# A nanobody on the helical face of a monooxygenase

A lysine stood out on the helical face of this target, an antibiotic biosynthesis monooxygenase from Sphingobacteriaceae. The starting nanobody gathered its CDR3 loop around that lysine and laid the aromatic rings of CDR2 across the helical surface nearby. All structures and outcomes here were computed, not measured.

Target sequence: MITRVVKMTFRPEKAEEFLHIFYETQRVIIHQFEGCEKLDLLCDSKNPDQYFTLSYWRSEEDLENYRSSEYFKKTWPTVRALFSERAQAWTLLPQ

Starting nanobody: EVQLQASGGGLVQPGGSLRLSCAASGITISNYMLSWYRQAPGKQREVVATIFLSGYTFYQDSVEGRFTISRDMAKNTVYLQMNSLKPEDTAVYFCNAISIFRLGDDYWGQGTQVTVSS

Backbone model:
């Protein structure tokens, strides 16, 4: 089991647009990509433009199947267009 | 056989309007995420607008407020209304449909040329 964390910082007023996109993509990722166990969205309590996705995958191969998919290739640019700075991501192993 | 037939391109003066149509056959568009892409000479293909299954619409910053994506379920057609056209909008425009229920289903229409010049 691995954890993928993505930190995203949105331009002012663009976080709402991201939420519309996220709720559709969350359902797709959970239901259509084998190995995704959970996908959460969190907002920084002091920085309302900063959001974190936490996703839990059975393996790195399952995560890579999603990240290389045509679905990801078409949805990620729509999300990236809303950022004020580059996203950061970590793939984390349990200890 | 799945076909996406894009039409409605042409030559228009700056400030003008065009409406692109993409008629689909072999699929029911309500099950697809639908997008318009464009590719200018020497540039990479870029997303212009997307309509999600929920009906939510996304626009690239450079076209927001000028372009409108819409769909007509009865005619199985997706549209791009382009207003206040600029020379920078000159490109070949492509429609795209990708299934969220069958991830191998990624379909492209043939391009339609849009040229904005005086």
């Amino acid at each position: 089991m691995i954890t993928r964390v993505v930190k995203m910082t949105f331009r002012p007023e663009k976080a709402e647009e991201f939420l519309h996109i996220f709720y559709e993509t969350q359902r797709v990722i959970i239901h259509q990509f084998e190995g995704c166990e959970k996908l959460d969205l969190l907002c920084d309590s002091k920085n309302p433009d900063q959001y974190f996705t936490l996703s839990y995958w059975r393996s790195e191969e399952d995560l890579e199947n999603y990240r290389s998919s045509e679905y990801f290739k078409k949805t990620w640019p729509t999300v990236r267009a809303l950022f004020s700075e580059r996203a950061q991501a970590w793939t984390l192993l349990p200890q | 056989e799945v076909q996406l037939q894009a039409s409605g391109g042409g030559l228009v003066q700056p400030g003008g309007s065009l409406r692109l149509s993409c008629a689909a056959s072999g699929i029911t568009i309500s099950n697809y995420m639908l997008s318009w892409y464009r590719q200018a000479p020497g540039k990479q293909r870029e997303v212009v607008a997307t309509i999600f299954l929920s009906g939510y619409t996304f626009y690239q910053d450079s076209v927001e407020g000028r372009f409108t994506i819409s769909r007509d379920m009865a005619k199985n057609t997706v549209y791009l209304q382009m207003n206040s056209l600029k020379p920078e909008d000159t490109a070949v425009y492509f429609c795209n449909a990708i299934s969220i229920f069958r991830l191998g289903d990624d379909y492209w229409g043939q391009g339609t040329q849009v040229t904005v010049s005086s």

Numbering runs sequentially along each chain, rather than by an antibody scheme. Every mutation was in the nanobody and was made on the current lead, the best design up to that point.

## The CDR3 tip and the CDR2 rings

Leu103Asn replaced a CDR3 leucine that rested against target Gln32 and Phe33. Set against the starting design, the variant was predicted to be an equivalent binder and was not kept. The asparagine found no steady partner, but new contacts elsewhere, including binder Phe101 with target Gln32, may have compensated.

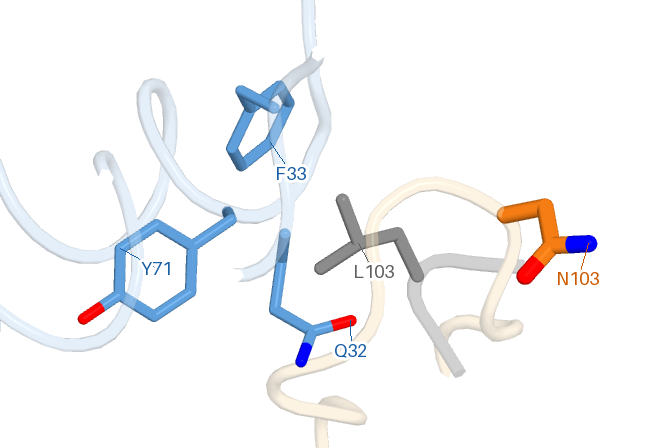
Leu103Asn near target Gln32, Phe33 and Tyr71, with the old side chain gray, the new one orange and the target's residues blue. The close-ups each come from a single predicted structure, whose polar contacts are dashed; some don't hold up in repeat predictions, and the text doesn't count them.

Phe52Lys/Ser54Asn changed two CDR2 residues: the ring lay on target Ile21 and Glu24, and the serine hydrogen-bonded to Glu24. With both introduced, binding was expected to weaken. No reliable pose emerged, and either the lost ring or disturbed hydrogen bonds could have been responsible.

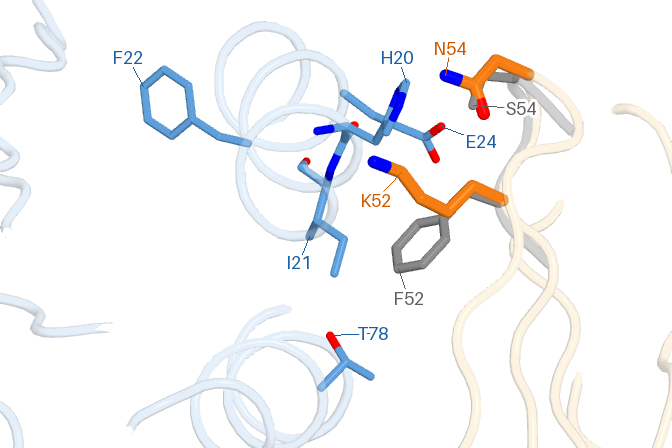
Phe52Lys/Ser54Asn laid onto the earlier pose, near target Ile21, Glu24 and Thr78.

Phe101Tyr added a hydroxyl to a CDR3 ring that only grazed target Gln32. Introducing it raised the predicted affinity, and this candidate became the current lead. The tyrosine still only brushed Gln32, but binder Met33 gained target Lys74 and binder Leu103 gained target Tyr71, so the benefit may have been indirect.

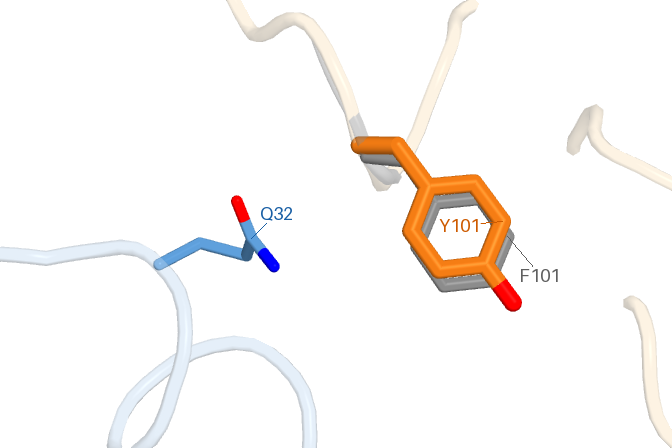
Phe101Tyr beside target Gln32.

Phe58Tyr made the same substitution in CDR2, where the ring sat on target Thr78 and Ala81. This variant was a far weaker binder than the current lead in the prediction, with no dependable placement. That small, largely nonpolar patch may have offered the hydroxyl neither room nor a partner.

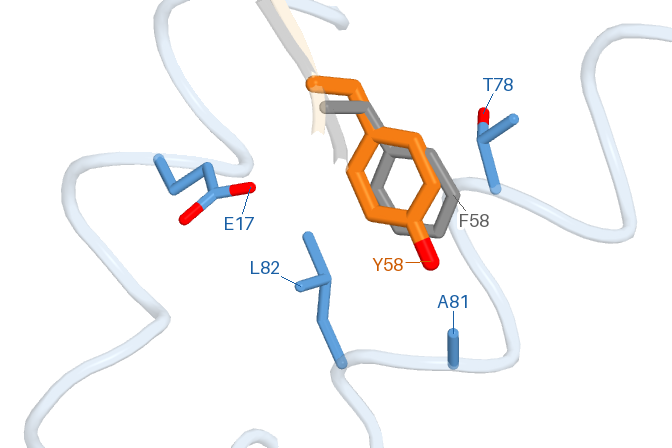
Phe58Tyr near target Thr78, Ala81 and Leu82.

Ile100Val/Tyr101Lys shortened the residue touching target Val28 and put a charge beside target Gln32. With this pair, modelled binding stayed about the same, and the lead was unchanged. Val100 reached both Val28 and Tyr71 of the target, while Lys101 remained peripheral. Binder Arg102 picked up target Phe33, but other CDR3 contacts fell away, perhaps cancelling the gains.

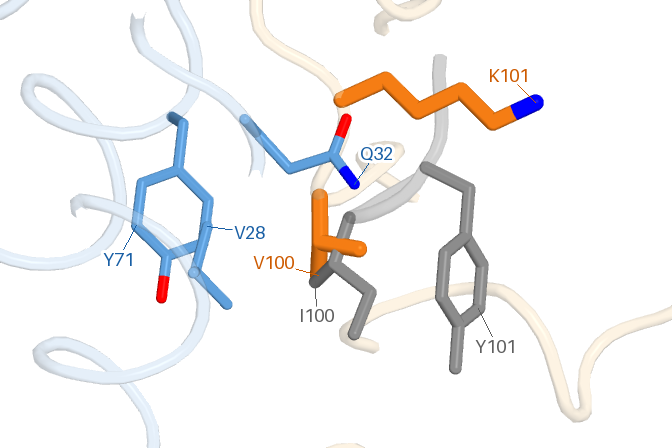
Ile100Val/Tyr101Lys near target Val28, Gln32 and Tyr71.

## The CDR2 face

Phe52Gly removed a ring that, in the current lead, spanned target Ile21, Glu24 and Thr78. The mutation sharply lowered the computed affinity and left no credible pose. Glycine probably opened a gap where the ring had bridged two helices.

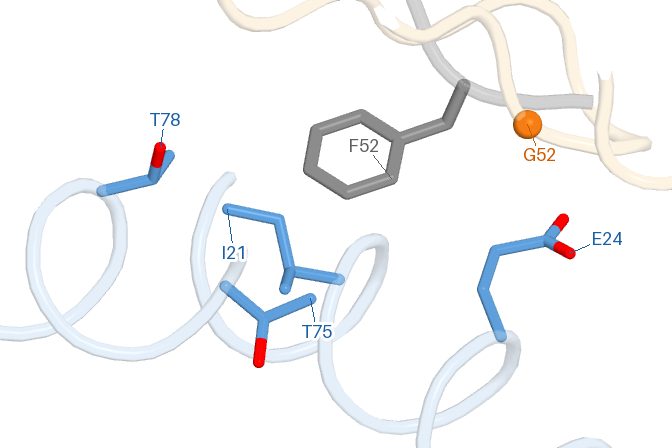
Phe52Gly near target Ile21, Glu24, Thr75 and Thr78.

Phe58Asn put a small amide in place of the ring on target Thr78 and Ala81. The variant was predicted to be a much weaker binder and could not be placed with confidence. Like tyrosine, asparagine brought a polar group to a spot that seemed to prefer plain hydrocarbon.

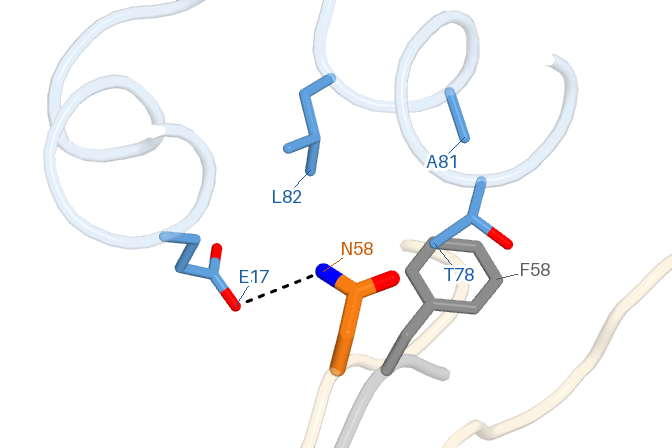
Phe58Asn near target Thr78, Ala81 and Leu82.

Leu53Gln/Leu103Phe altered one leucine whose backbone hydrogen-bonded to target Glu24 and another that touched target Gln32, Phe33 and Tyr71. With both in place, binding was expected to weaken greatly, and the pose became uncertain. Glutamine might have unsettled CDR2, or phenylalanine crowded the CDR3 contact; the pairing left this unresolved.

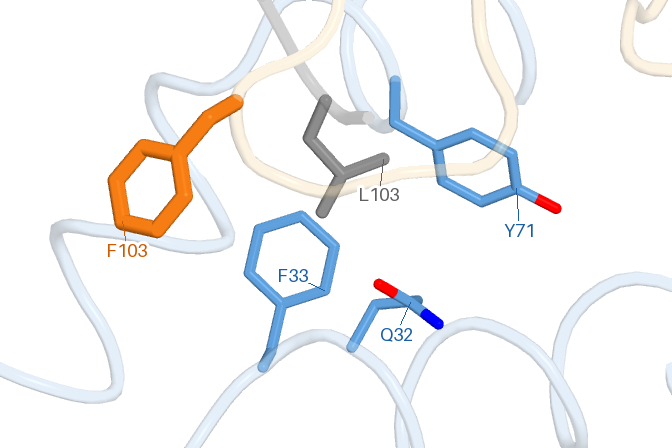
Leu103Phe near target Gln32, Phe33 and Tyr71.

Tyr56Thr/Phe58Ile exchanged two rings for branched side chains. The tyrosine had covered target Glu17, His20 and Ile21 and hydrogen-bonded to Glu17, while the phenylalanine lay on target Thr78 and Ala81. The pair cut the predicted affinity severely, with no settled pose. Too much flat surface was probably lost, though neither mutation could be blamed individually.

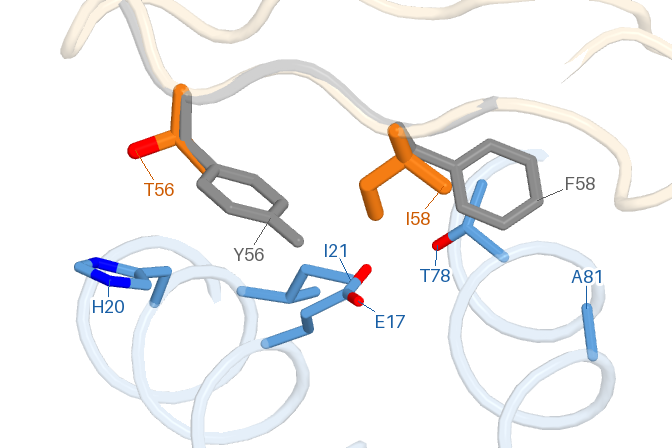
Tyr56Thr/Phe58Ile laid onto the earlier pose, near target Glu17, His20, Ile21, Thr78 and Ala81.

Tyr56Lys placed a positive charge where the ring had met target Glu17, His20 and Ile21. Against the current lead, it was modelled as a far weaker binder, without a trustworthy pose. Any attraction to the glutamate apparently could not replace the ring's cover of His20 and Ile21.

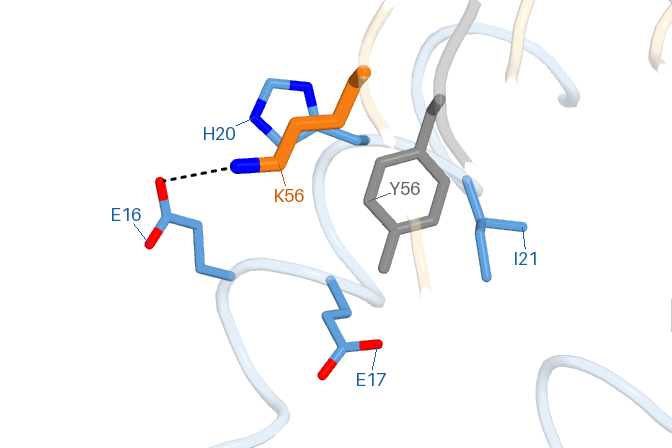
Tyr56Lys near target Glu16, Glu17, His20 and Ile21.

## The helices bearing target Lys74 and Glu17

Ile98Leu/Ile100Val reshaped two CDR3 side chains, the first lying against target Glu70, Tyr71 and Lys74, the second against target Val28. With the two introduced, predicted binding improved, and the candidate became the current lead. Leu98 kept the same partners, and Val100 again added Tyr71. A closer fit around that tyrosine was plausible, but neither mutation was tested alone.

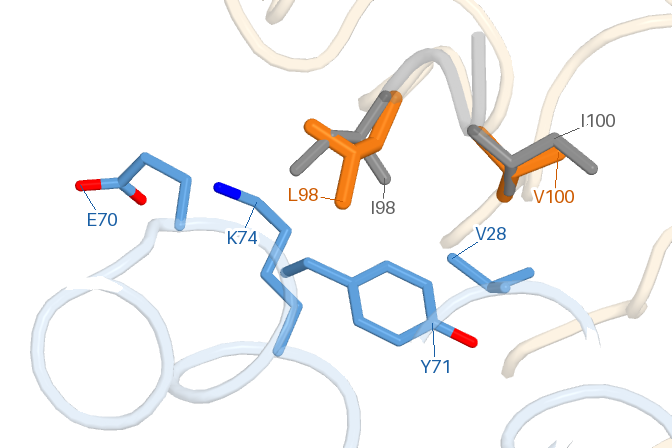
Ile98Leu/Ile100Val near target Val28, Glu70, Tyr71 and Lys74.

Tyr56Arg/Tyr101Gly replaced both the ring over target Glu17, His20 and Ile21 and the one skimming target Gln32. Introducing them greatly lowered the expected affinity, and no convincing complex formed in the model. The earlier lysine result cast suspicion on the arginine, although glycine could also have loosened CDR3.

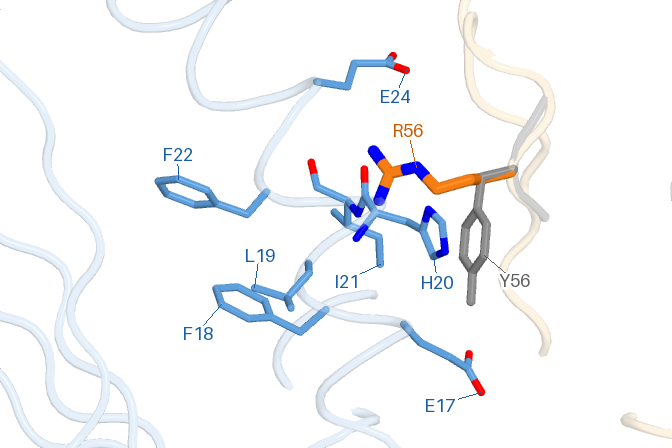
Tyr56Arg laid onto the earlier pose, near target Glu17, His20, Ile21 and Glu24.

Asn96Ser trimmed a CDR3 residue that leaned on target Lys74. The variant came out as a weaker binder than the current lead in the prediction, even though serine formed a hydrogen bond to the lysine. An exposed bond, competing with water, may have been worth less than the asparagine's broader contact.

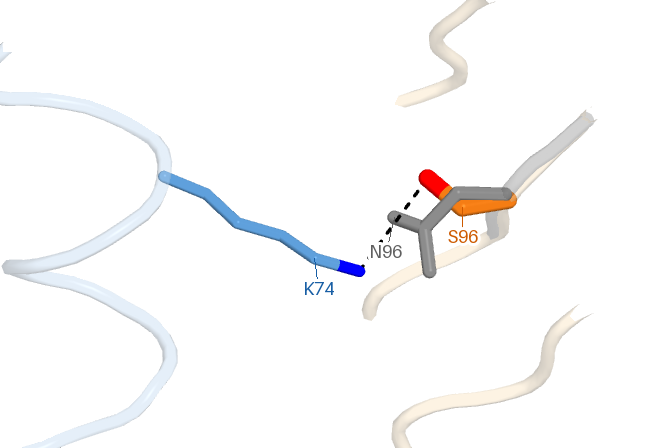
Asn96Ser beside target Lys74.

## The patch around target Ile21

Phe52Trp enlarged the ring seated on target Ile21, Glu24 and Thr78. With tryptophan there, computed binding weakened drastically. The indole kept those partners and added target Thr25 and Thr75, but binder Leu98 lost target Glu70 and binder Val100 lost target Tyr71. The extra bulk probably shifted the nanobody at CDR3's expense.

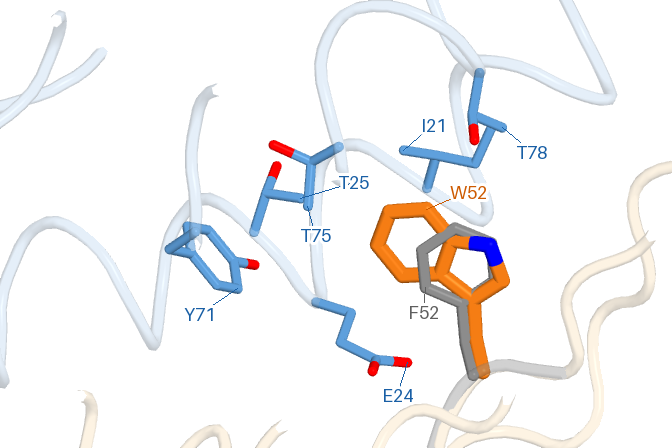
Phe52Trp among target Ile21, Glu24, Thr25, Tyr71, Thr75 and Thr78.

Tyr56Phe removed the hydroxyl from the ring that covered target Glu17, His20 and Ile21 and hydrogen-bonded to Glu17. This raised the predicted affinity and gave a new current lead. Phenylalanine touched all three residues without the hydrogen bond, suggesting that the hydroxyl had not repaid the cost of shedding its water.

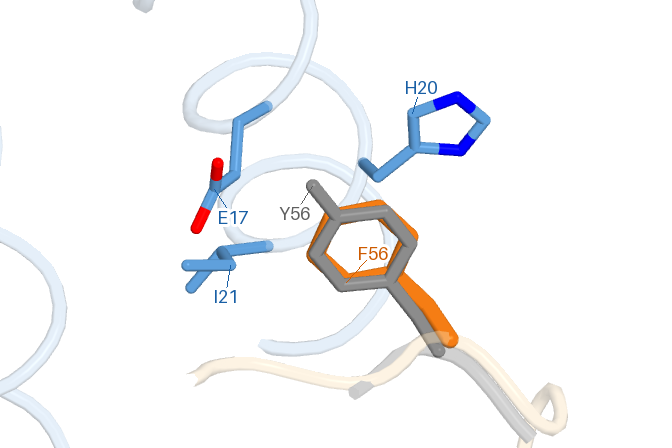
Tyr56Phe against target Glu17, His20 and Ile21.

Phe56Gly stripped that ring away from target Glu17, His20 and Ile21. The variant was expected to be a far weaker binder and had no well-defined pose. Together with the other substitutions here, this pointed to the ring itself as the useful feature.

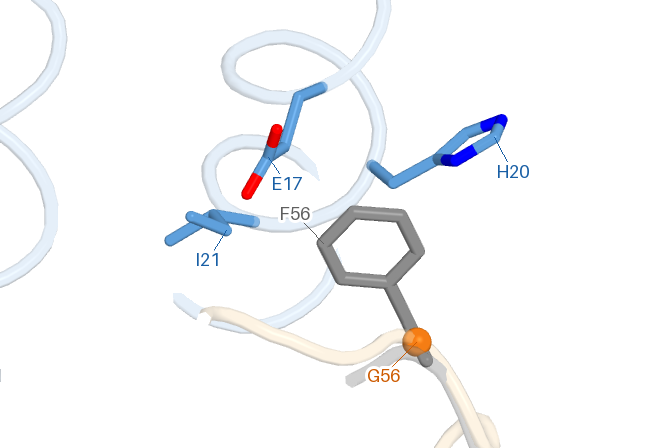
Phe56Gly near target Glu17, His20 and Ile21.

## What the target wants from a binder

The best design carried Tyr56Phe/Ile98Leu/Ile100Val/Phe101Tyr. It was predicted to bind far better than the starting nanobody, with a confidently modelled interface.

Final nanobody: EVQLQASGGGLVQPGGSLRLSCAASGITISNYMLSWYRQAPGKQREVVATIFLSGFTFYQDSVEGRFTISRDMAKNTVYLQMNSLKPEDTAVYFCNALSVYRLGDDYWGQGTQVTVSS

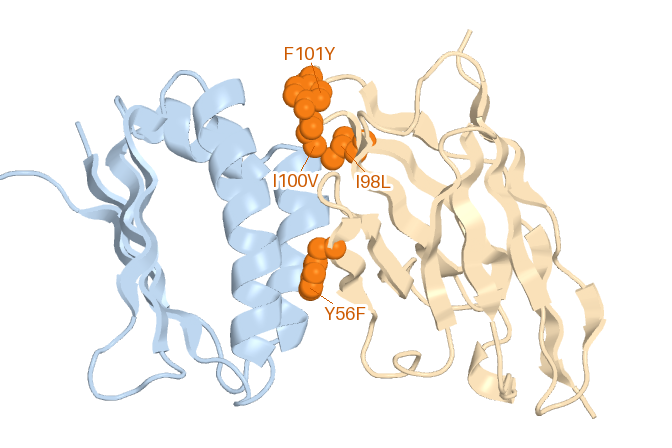
The final complex, with the target pale blue, the nanobody pale orange and the side chains that differ from the start as orange spheres.

The predictions favored three phenylalanines in CDR2: Phe52 across target Ile21, Glu24 and Thr78, Phe56 over target Glu17, His20 and Ile21, and Phe58 on target Thr78 and Ala81. In CDR3 they favored the aliphatic pair Leu98 and Val100 around target Tyr71, Asn96 against target Lys74, and tyrosine over phenylalanine at 101. Binder positions 101 and 103 seemed more forgiving than the CDR2 rings.

The final model also retained hydrogen bonds from binder Leu53 and Ser54 to target Glu24, and salt bridges from binder Asp61, Glu64 and Asp106 to target Arg11, Lys14 and Lys74 respectively, though none was tested in isolation.

The predictions argued against removing a CDR2 ring or trading it for a charged side chain, enlarging position 52, and adding polarity at 58. On this surface, well-fitted nonpolar side chains appeared to count for more than an extra hydrogen bond or a larger footprint.